Substitutions in a minibinder against an iron-molybdenum cofactor biosynthesis protein

The target was a dinitrogenase iron-molybdenum cofactor biosynthesis domain-containing protein from the TACK group.

Target sequence: MRIIIPVYNEYGLNAQICDHFGRTPYFEIIDLDQNGKIIKQSTVSSPGEHFCEGIDFLLNLKPDFMIAQGMGQRVIQNFQNARIAILRTSANLVKDAIQQYTRGELVELTEGCHQTKHQ

Starting binder sequence: MSEELRKKYEEALRVLREEGSSEEYVRRLQRAVREARKQIERDLDEAEEYDLKLQRAFTAFTYVESLLKMANDEEGLEIARKQLRRALEILESQ

Co-folded model of the target and the binder:
Amino acid sequence: MRIIIPVYNEYGLNAQICDHFGRTPYFEIIDLDQNGKIIKQSTVSSPGEHFCEGIDFLLNLKPDFMIAQGMGQRVIQNFQNARIAILRTSANLVKDAIQQYTRGELVELTEGCHQTKHQ
Amino acid sequence: MSEELRKKYEEALRVLREEGSSEEYVRRLQRAVREARKQIERDLDEAEEYDLKLQRAFTAFTYVESLLKMANDEEGLEIARKQLRRALEILESQ
Repeated sequence: MRIIIPVYNEYGLNAQICDHFGRTPYFEIIDLDQNGKIIKQSTVSSPGEHFCEGIDFLLNLKPDFMIAQGMGQRVIQNFQNARIAILRTSANLVKDAIQQYTRGELVELTEGCHQTKHQ
Repeated sequence: MSEELRKKYEEALRVLREEGSSEEYVRRLQRAVREARKQIERDLDEAEEYDLKLQRAFTAFTYVESLLKMANDEEGLEIARKQLRRALEILESQ
């Protein structure tokens, strides 16, 4: 089971989830076993500006799920066209989002761009 | 083709085949075309609503599949059941 999460930094399971998917500097890649235990984690750099116009980089990593706080409608449509499931999290840290995932606490992300006043 | 769109298609075809040229004929042809276009718009809206429903259901059922794979005890099975009830509600909704 492979989960990919947009993050602001390279702190692994303690990385802060990025609420601006299209501008995320990094992605955390989490591989789970059949029991929901983390068996591998890695951090990759985002391919740069405007990557949200093309998600082939992420598709090549073969995620089973994306987990995000929000993303733009165009990006959501691109993942849906590729049959990649997107789950919404309110968690701030990768480890907490993974815990929500294994506890069945997430729901689908279908509404575009979740705007917040914070940065 | 939906039943309602077929009715609009048949009416437009019937008026077209009269091959008239009066102002009254042109107005009837314009009305038949407009009514078909309006029905196509309604059918498009319905298809888009159903597509959104299926997109939500796809993610919800994919998640239930993963939760069931991780269900090694009664607690895990109840976690999966809770999400399955939600997934089924998505398919049931209007």

All structures, and every gain, loss or neutral effect described here, were estimated by computation rather than measured.

Round 1 made the substitution Tyr63Arg in helix 3 of the starting binder, the initial baseline. Tyr63 lay against target Phe65, Leu87, Tyr101, Gly104 and Leu106 and hydrogen-bonded to the backbone of Tyr101, Gly104 and Glu105. The result was a large predicted loss. No reliable binding pose emerged, probably because a flexible, charged chain could not replace a ring in this largely nonpolar pocket.

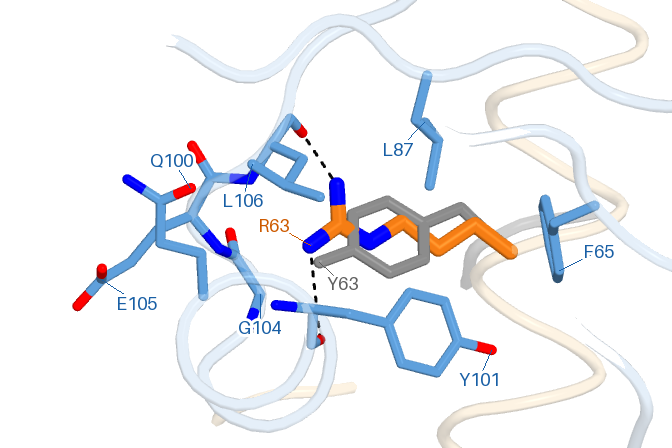
Tyr63Arg, with the old side chain gray, the new one orange, and target residues, including Phe65, Leu87 and Tyr101, blue. Only one of the repeated predictions is pictured each time, with dashes for its possible hydrogen bonds; a bond that most other predictions lack is treated as absent in the text.

Round 2 tested Leu67His, one helical turn along, where the leucine touched target Gly104. This was predicted to be strongly deleterious. The binder could not be placed with confidence, suggesting that a polar ring fitted poorly against the target's loop.

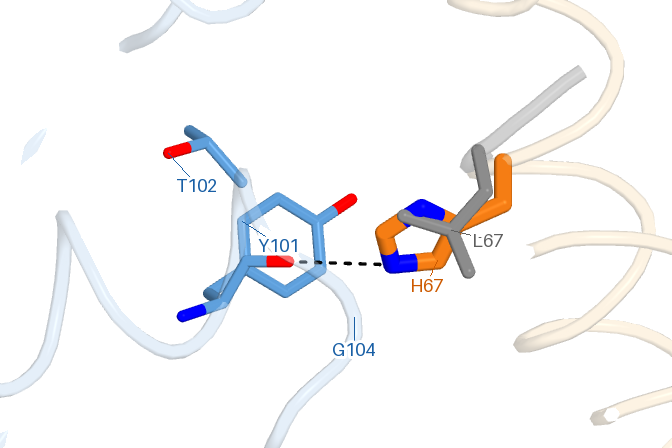
Leu67His beside target Tyr101, Thr102 and Gly104.

In round 3, Arg86Ser replaced a helix 4 residue that rested on target Val107 and formed a salt bridge with Glu108. A predicted loss followed. The pose became uncertain, plausibly because serine had neither the reach nor the charge for those contacts.

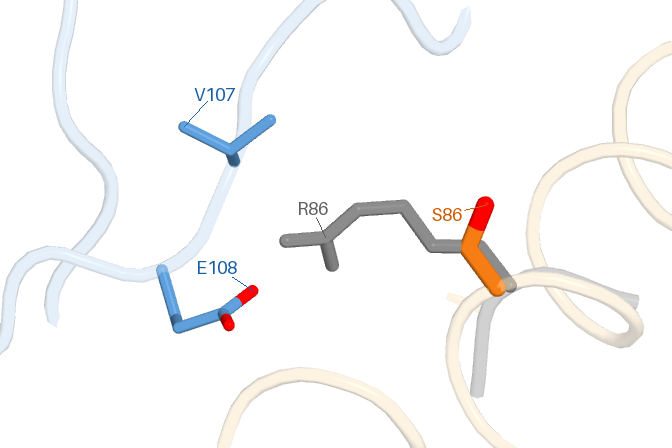
Arg86Ser beside target Val107 and Glu108.

Round 4 introduced Ser66Glu in helix 3, where the serine touched target Phe65 and hydrogen-bonded to Tyr101. It was predicted to be deleterious. No dependable complex was obtained, and burying a longer, charged side chain beside aromatic rings may have been the cause.

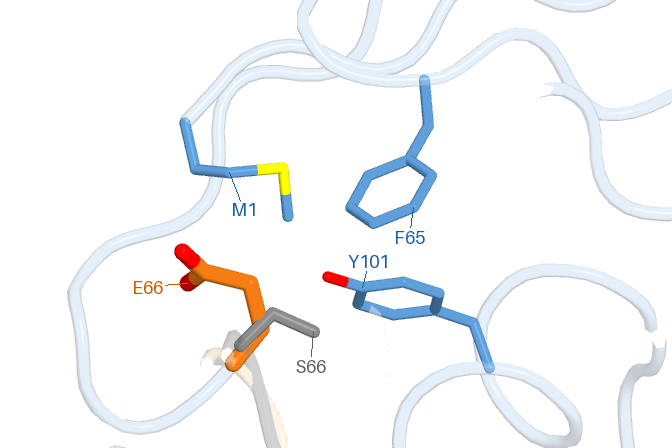
Ser66Glu near target Met1, Phe65 and Tyr101.

Round 5 combined Leu44Ile + Thr59Val. Leu44, in helix 2, had no persistent target contact, while Thr59, in helix 3, met target Ala85 and Glu108. The pair gave a predicted gain and became the baseline. Ile44 likewise lacked a lasting contact, and Val59 kept the threonine's partners. Binder Leu52 now reached target Glu111, and binder Tyr63 added a hydrogen bond to the backbone of target Gln100. Exchanging a hydroxyl for a methyl may have improved packing, although this round did not separate the substitutions.

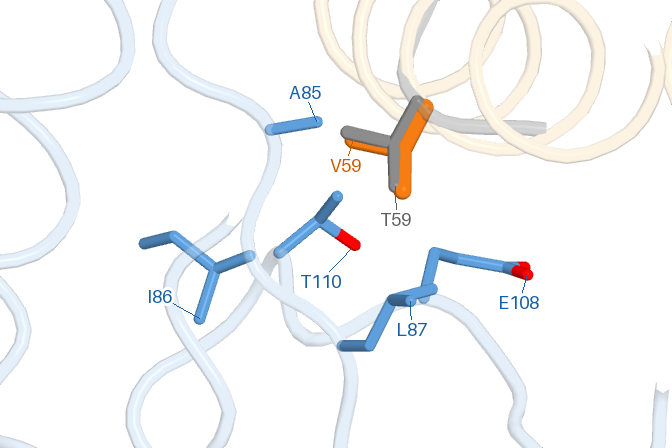
Thr59Val among target Ala85, Leu87 and Glu108.

Round 6 tried Tyr63Val + Arg86Lys, altering both the ring in the pocket by target Phe65 and the salt bridge to target Glu108. The predicted loss was large, and no pose could be trusted. Lysine preserved the charge, so the missing ring and its hydroxyl were the likelier cause, though either change could have contributed.

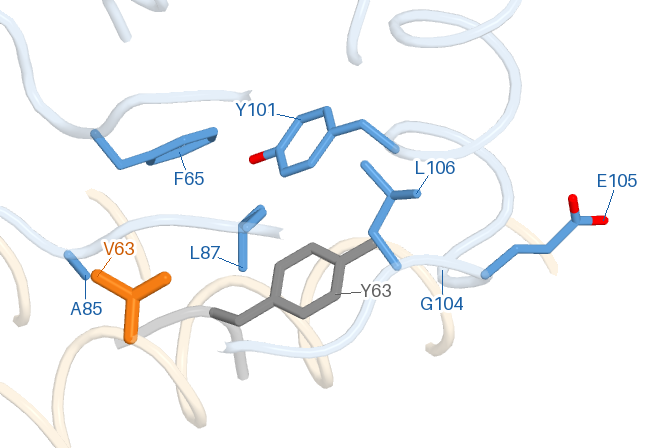
Tyr63Val with target Phe65, Leu87, Tyr101 and Leu106.

Round 7 made Gln83Met in helix 4. The glutamine touched target Gly104 and hydrogen-bonded to the backbone of Gly104 and Leu106. The change was predicted to be neutral and was not kept. Methionine only grazed those residues, implying that the hydrogen bonds had offered little net benefit.

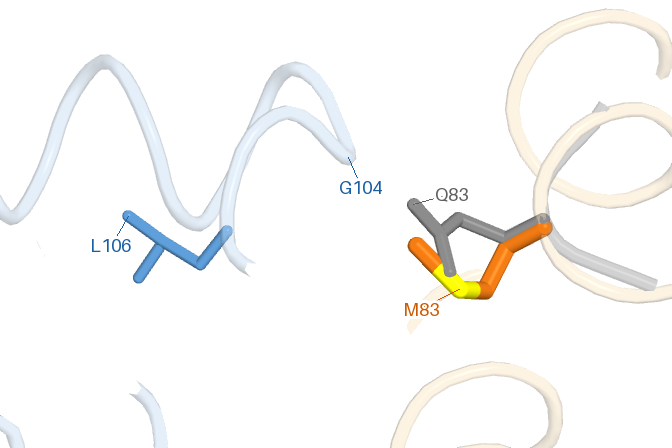
Gln83Met beside target Gly104 and Leu106.

Round 8 replaced the same backbone-bonded glutamine through Gln83Val. This was predicted to be beneficial and entered the baseline. Val83 sat against target Gly104, and binder Val59 gained target Leu87. Binder Tyr63 lost its bond to target Gln100, and binder Met70 left target Asn35 and Thr102. A compact nonpolar group perhaps fitted against the loop better than the longer glutamine or methionine.

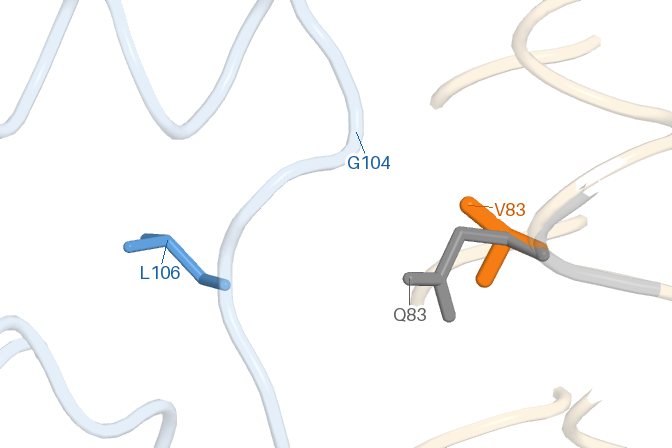
Gln83Val beside target Gly104 and Leu106.

Round 9 paired Arg56Glu + Leu67Trp in helix 3, where Arg56 lay along target Glu108 and Thr110 and Leu67 met Gly104. A large predicted loss resulted, with no well-defined pose. Repulsion from target Glu108 and crowding by tryptophan were both plausible, but could not be told apart.

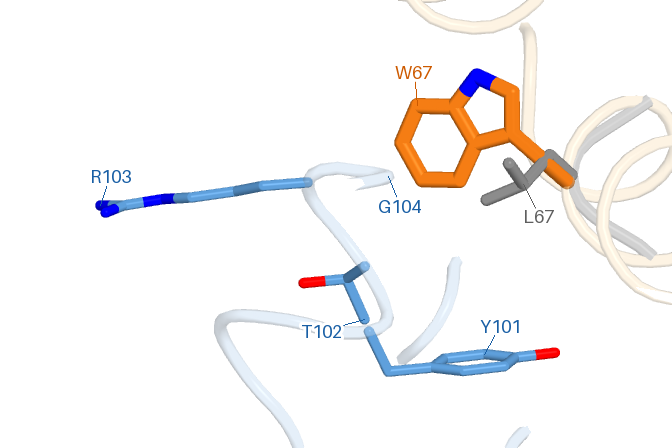
Leu67Trp near target Tyr101, Thr102, Arg103 and Gly104.

Round 10 examined Val59Thr + Val83Arg. Val59 contacted target Ala85, Leu87 and Glu108, and Val83 contacted target Gly104. The combination was predicted to be deleterious. Thr59 lost target Leu87 but hydrogen-bonded to Gln80. The new arginine still touched target Gly104, bonded to the Leu106 backbone and paired with Glu108, while binder Arg86 left target Val107. The added polar contacts apparently did not compensate for altered nonpolar packing, though neither substitution could be blamed alone.

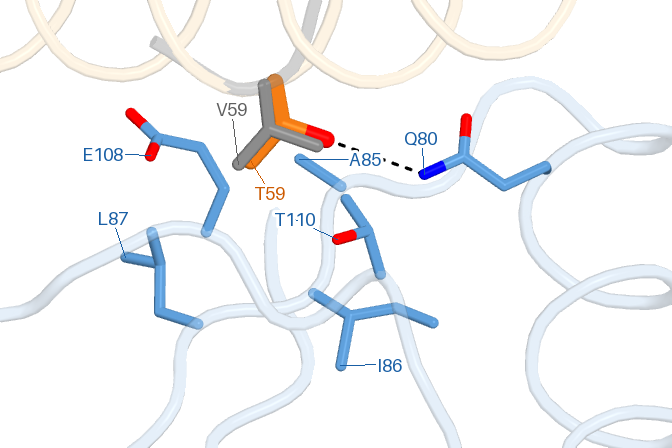
Val59Thr with target Gln80, Ala85, Leu87 and Glu108.

In round 11, Val59Thr + Thr62Ser changed the same valine and a helix 3 neighbour that touched target Phe65 and Ala85. This produced a predicted loss. Thr59 no longer reached target Leu87, and Ser62 gave up target Ala85, so thinner nonpolar coverage of the target's strands was a likely explanation.

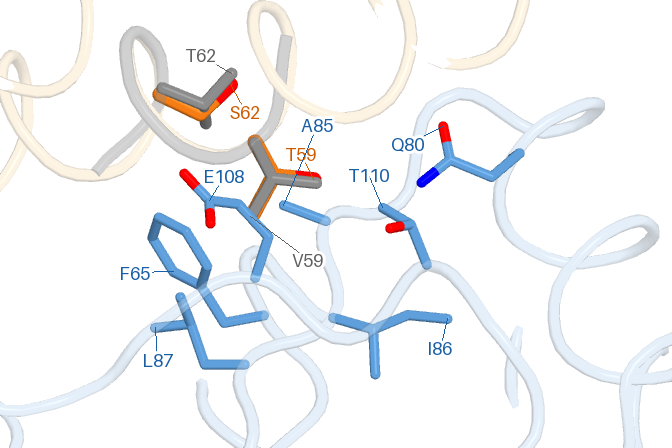
Val59Thr + Thr62Ser near target Phe65, Ala85, Leu87 and Glu108.

Round 12 applied Leu67Tyr to the leucine facing target Gly104. It was predicted to be highly deleterious, and the binding mode was left unresolved. Together with the histidine and tryptophan variants, this suggested that rigid rings were ill suited to a site so near the target backbone.

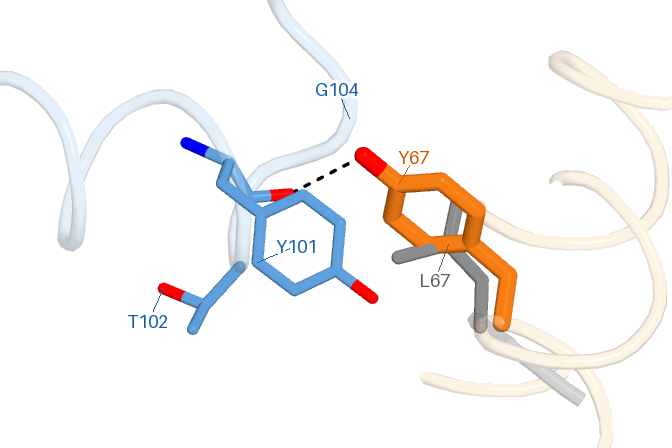
Leu67Tyr beside target Tyr101, Thr102 and Gly104.

Round 13 introduced Phe58Asp + Tyr63Pro in helix 3. Phe58 covered target Arg83 and Ala85, and binder Tyr63 occupied its pocket. The outcome was a large predicted loss without a credible pose. Removing both aromatic side chains probably stripped away packing, and proline may also have distorted the helix.

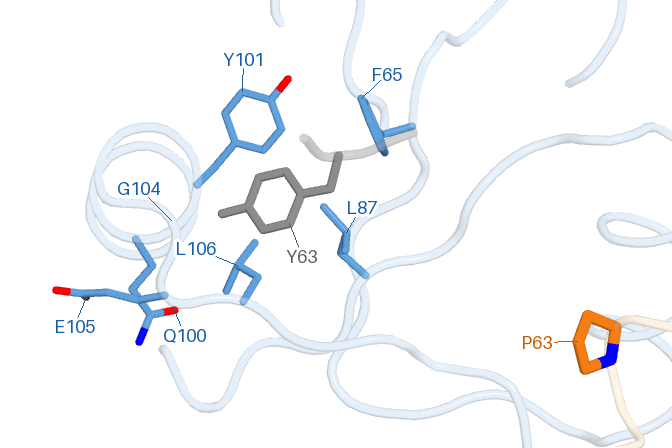
Tyr63Pro laid onto the earlier design's pose, with target Phe65, Leu87, Tyr101 and Leu106.

Round 14 tested Val59Thr alone, at the contact with target Ala85, Leu87 and Glu108. A loss was predicted. Threonine hydrogen-bonded to target Gln80 and kept Ala85 and Glu108, but lost Leu87. This isolated a preference for valine, presumably because a methyl suited the nonpolar patch better than a hydroxyl. It also meant that the companion substitutions in rounds 10 and 11 need not have been harmful.

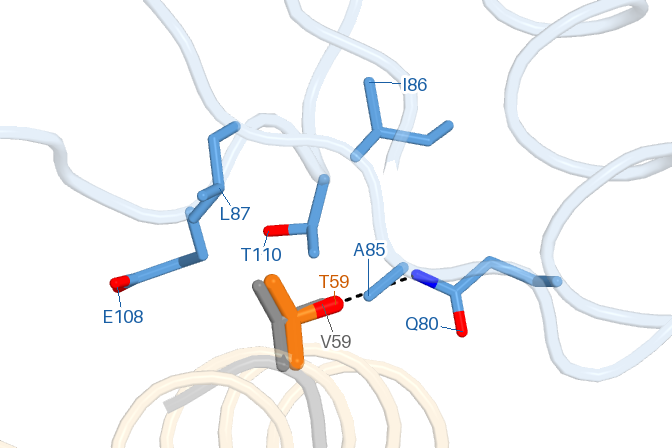
Val59Thr among target Gln80, Ala85, Leu87 and Glu108.

Round 15 made Lys82Arg in helix 4, where the lysine had no consistent contact with the target. It brought a large predicted gain and was carried into the baseline. Arg82 hydrogen-bonded to the backbone of target Arg103 and Gly104, probably because its longer, forked side chain could engage carbonyls that lysine could not hold. Elsewhere, binder Asp45 formed a salt bridge with target Arg83, binder Tyr50 bonded to target Gln80, and binder Leu52 met target Thr110. Binder Phe58 and Val59 lost target Ala85 and Leu87, respectively, suggesting a wider adjustment of the interface.

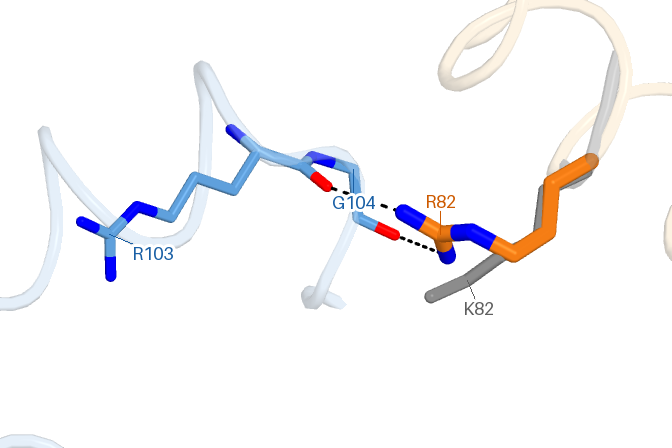
Lys82Arg beside target Arg103 and Gly104.

In round 16, Val59Ala shortened the valine that now touched target Ala85 and Glu108. The substitution was predicted to be strongly deleterious. Alanine retained only Glu108, and the recently gained bonds of binder Asp45 and Tyr50 disappeared. Binder Arg56 replaced Ala60 in packing against target Glu108, and binder Phe58 regained target Ala85. Alanine was probably too small to keep the helix seated as before.

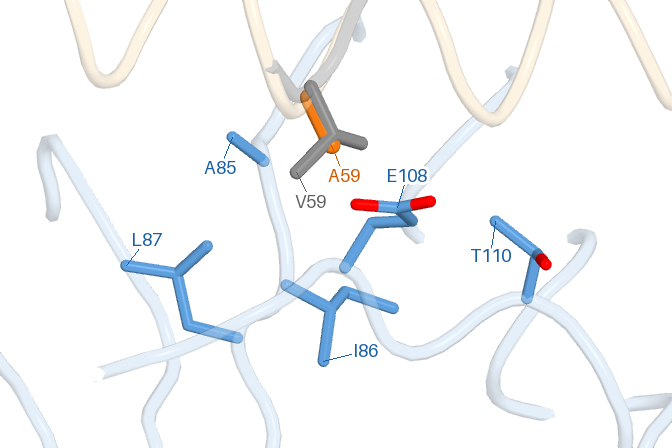
Val59Ala among target Ala85, Leu87 and Glu108.

Round 17 tried Ser66Asn, where the serine contacted target Met1 and Phe65 and hydrogen-bonded to Tyr101. The predicted effect was neutral, so the baseline stood. Asn66 kept only target Phe65, and binder Leu67 lost target Gly104. The serine's hydrogen bond thus seemed dispensable, pointing to charge or length as the earlier difficulty with glutamate.

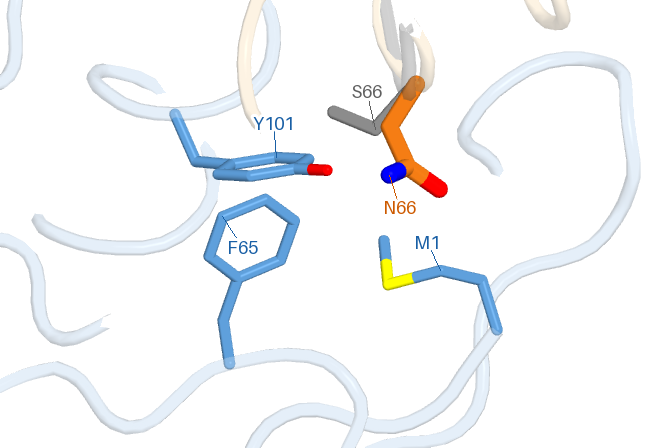
Ser66Asn near target Met1, Phe65 and Tyr101.

Round 18 placed Ala60Arg in helix 3, at an alanine touching target Glu108. It was predicted to be neutral and was not retained. Arg60 lay against target Val107 and Glu108 and formed a salt bridge with the latter, while binder Arg86 lost its own. One arginine appeared simply to take over from the other.

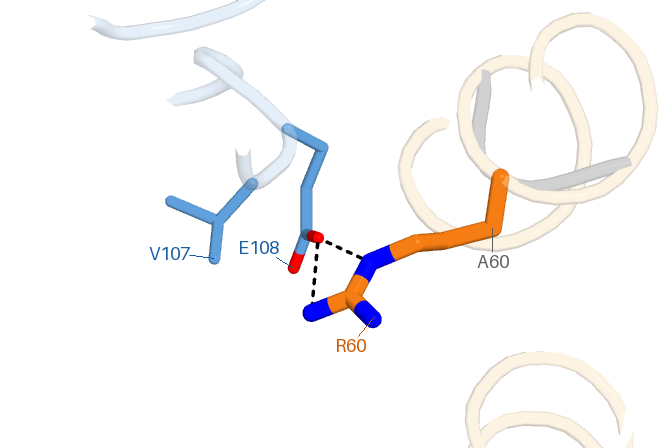
Ala60Arg beside target Val107 and Glu108.

The best design overall carried Leu44Ile + Thr59Val + Lys82Arg + Gln83Val. It showed a large predicted gain over the start and a confidently modelled interface, in which binder Ile44 now touched target Arg83.

Final binder sequence: MSEELRKKYEEALRVLREEGSSEEYVRRLQRAVREARKQIERDIDEAEEYDLKLQRAFVAFTYVESLLKMANDEEGLEIARRVLRRALEILESQ

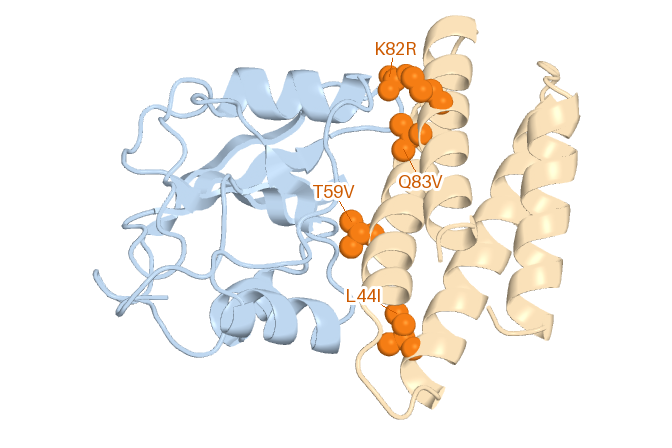
The whole final complex, with the target pale blue, the binder pale orange, and side chains that differ from the start as orange spheres.

The predictions favored a binder that laid helix 3 across target Phe65, Ala85 and Leu87 while helix 4 engaged the stretch from Arg103 to Glu108. On binder helix 3, they favored tyrosine at 63 for packing and backbone hydrogen bonds, valine at 59 for compact nonpolar bulk, leucine at 67, and a small uncharged residue at 66. On helix 4, they favored arginine at 82 to bond to the target backbone, valine at 83 against target Gly104, and arginine at 86 to pair with target Glu108.

They disfavored replacing binder Tyr63, placing rings at 67, and using threonine or alanine at 59, glutamate at 66 or serine at 86. An extra arginine aimed at target Glu108 offered no predicted benefit. Binder positions 44, 56, 58 and 62 were changed only in combinations, so their individual preferences remained unsettled.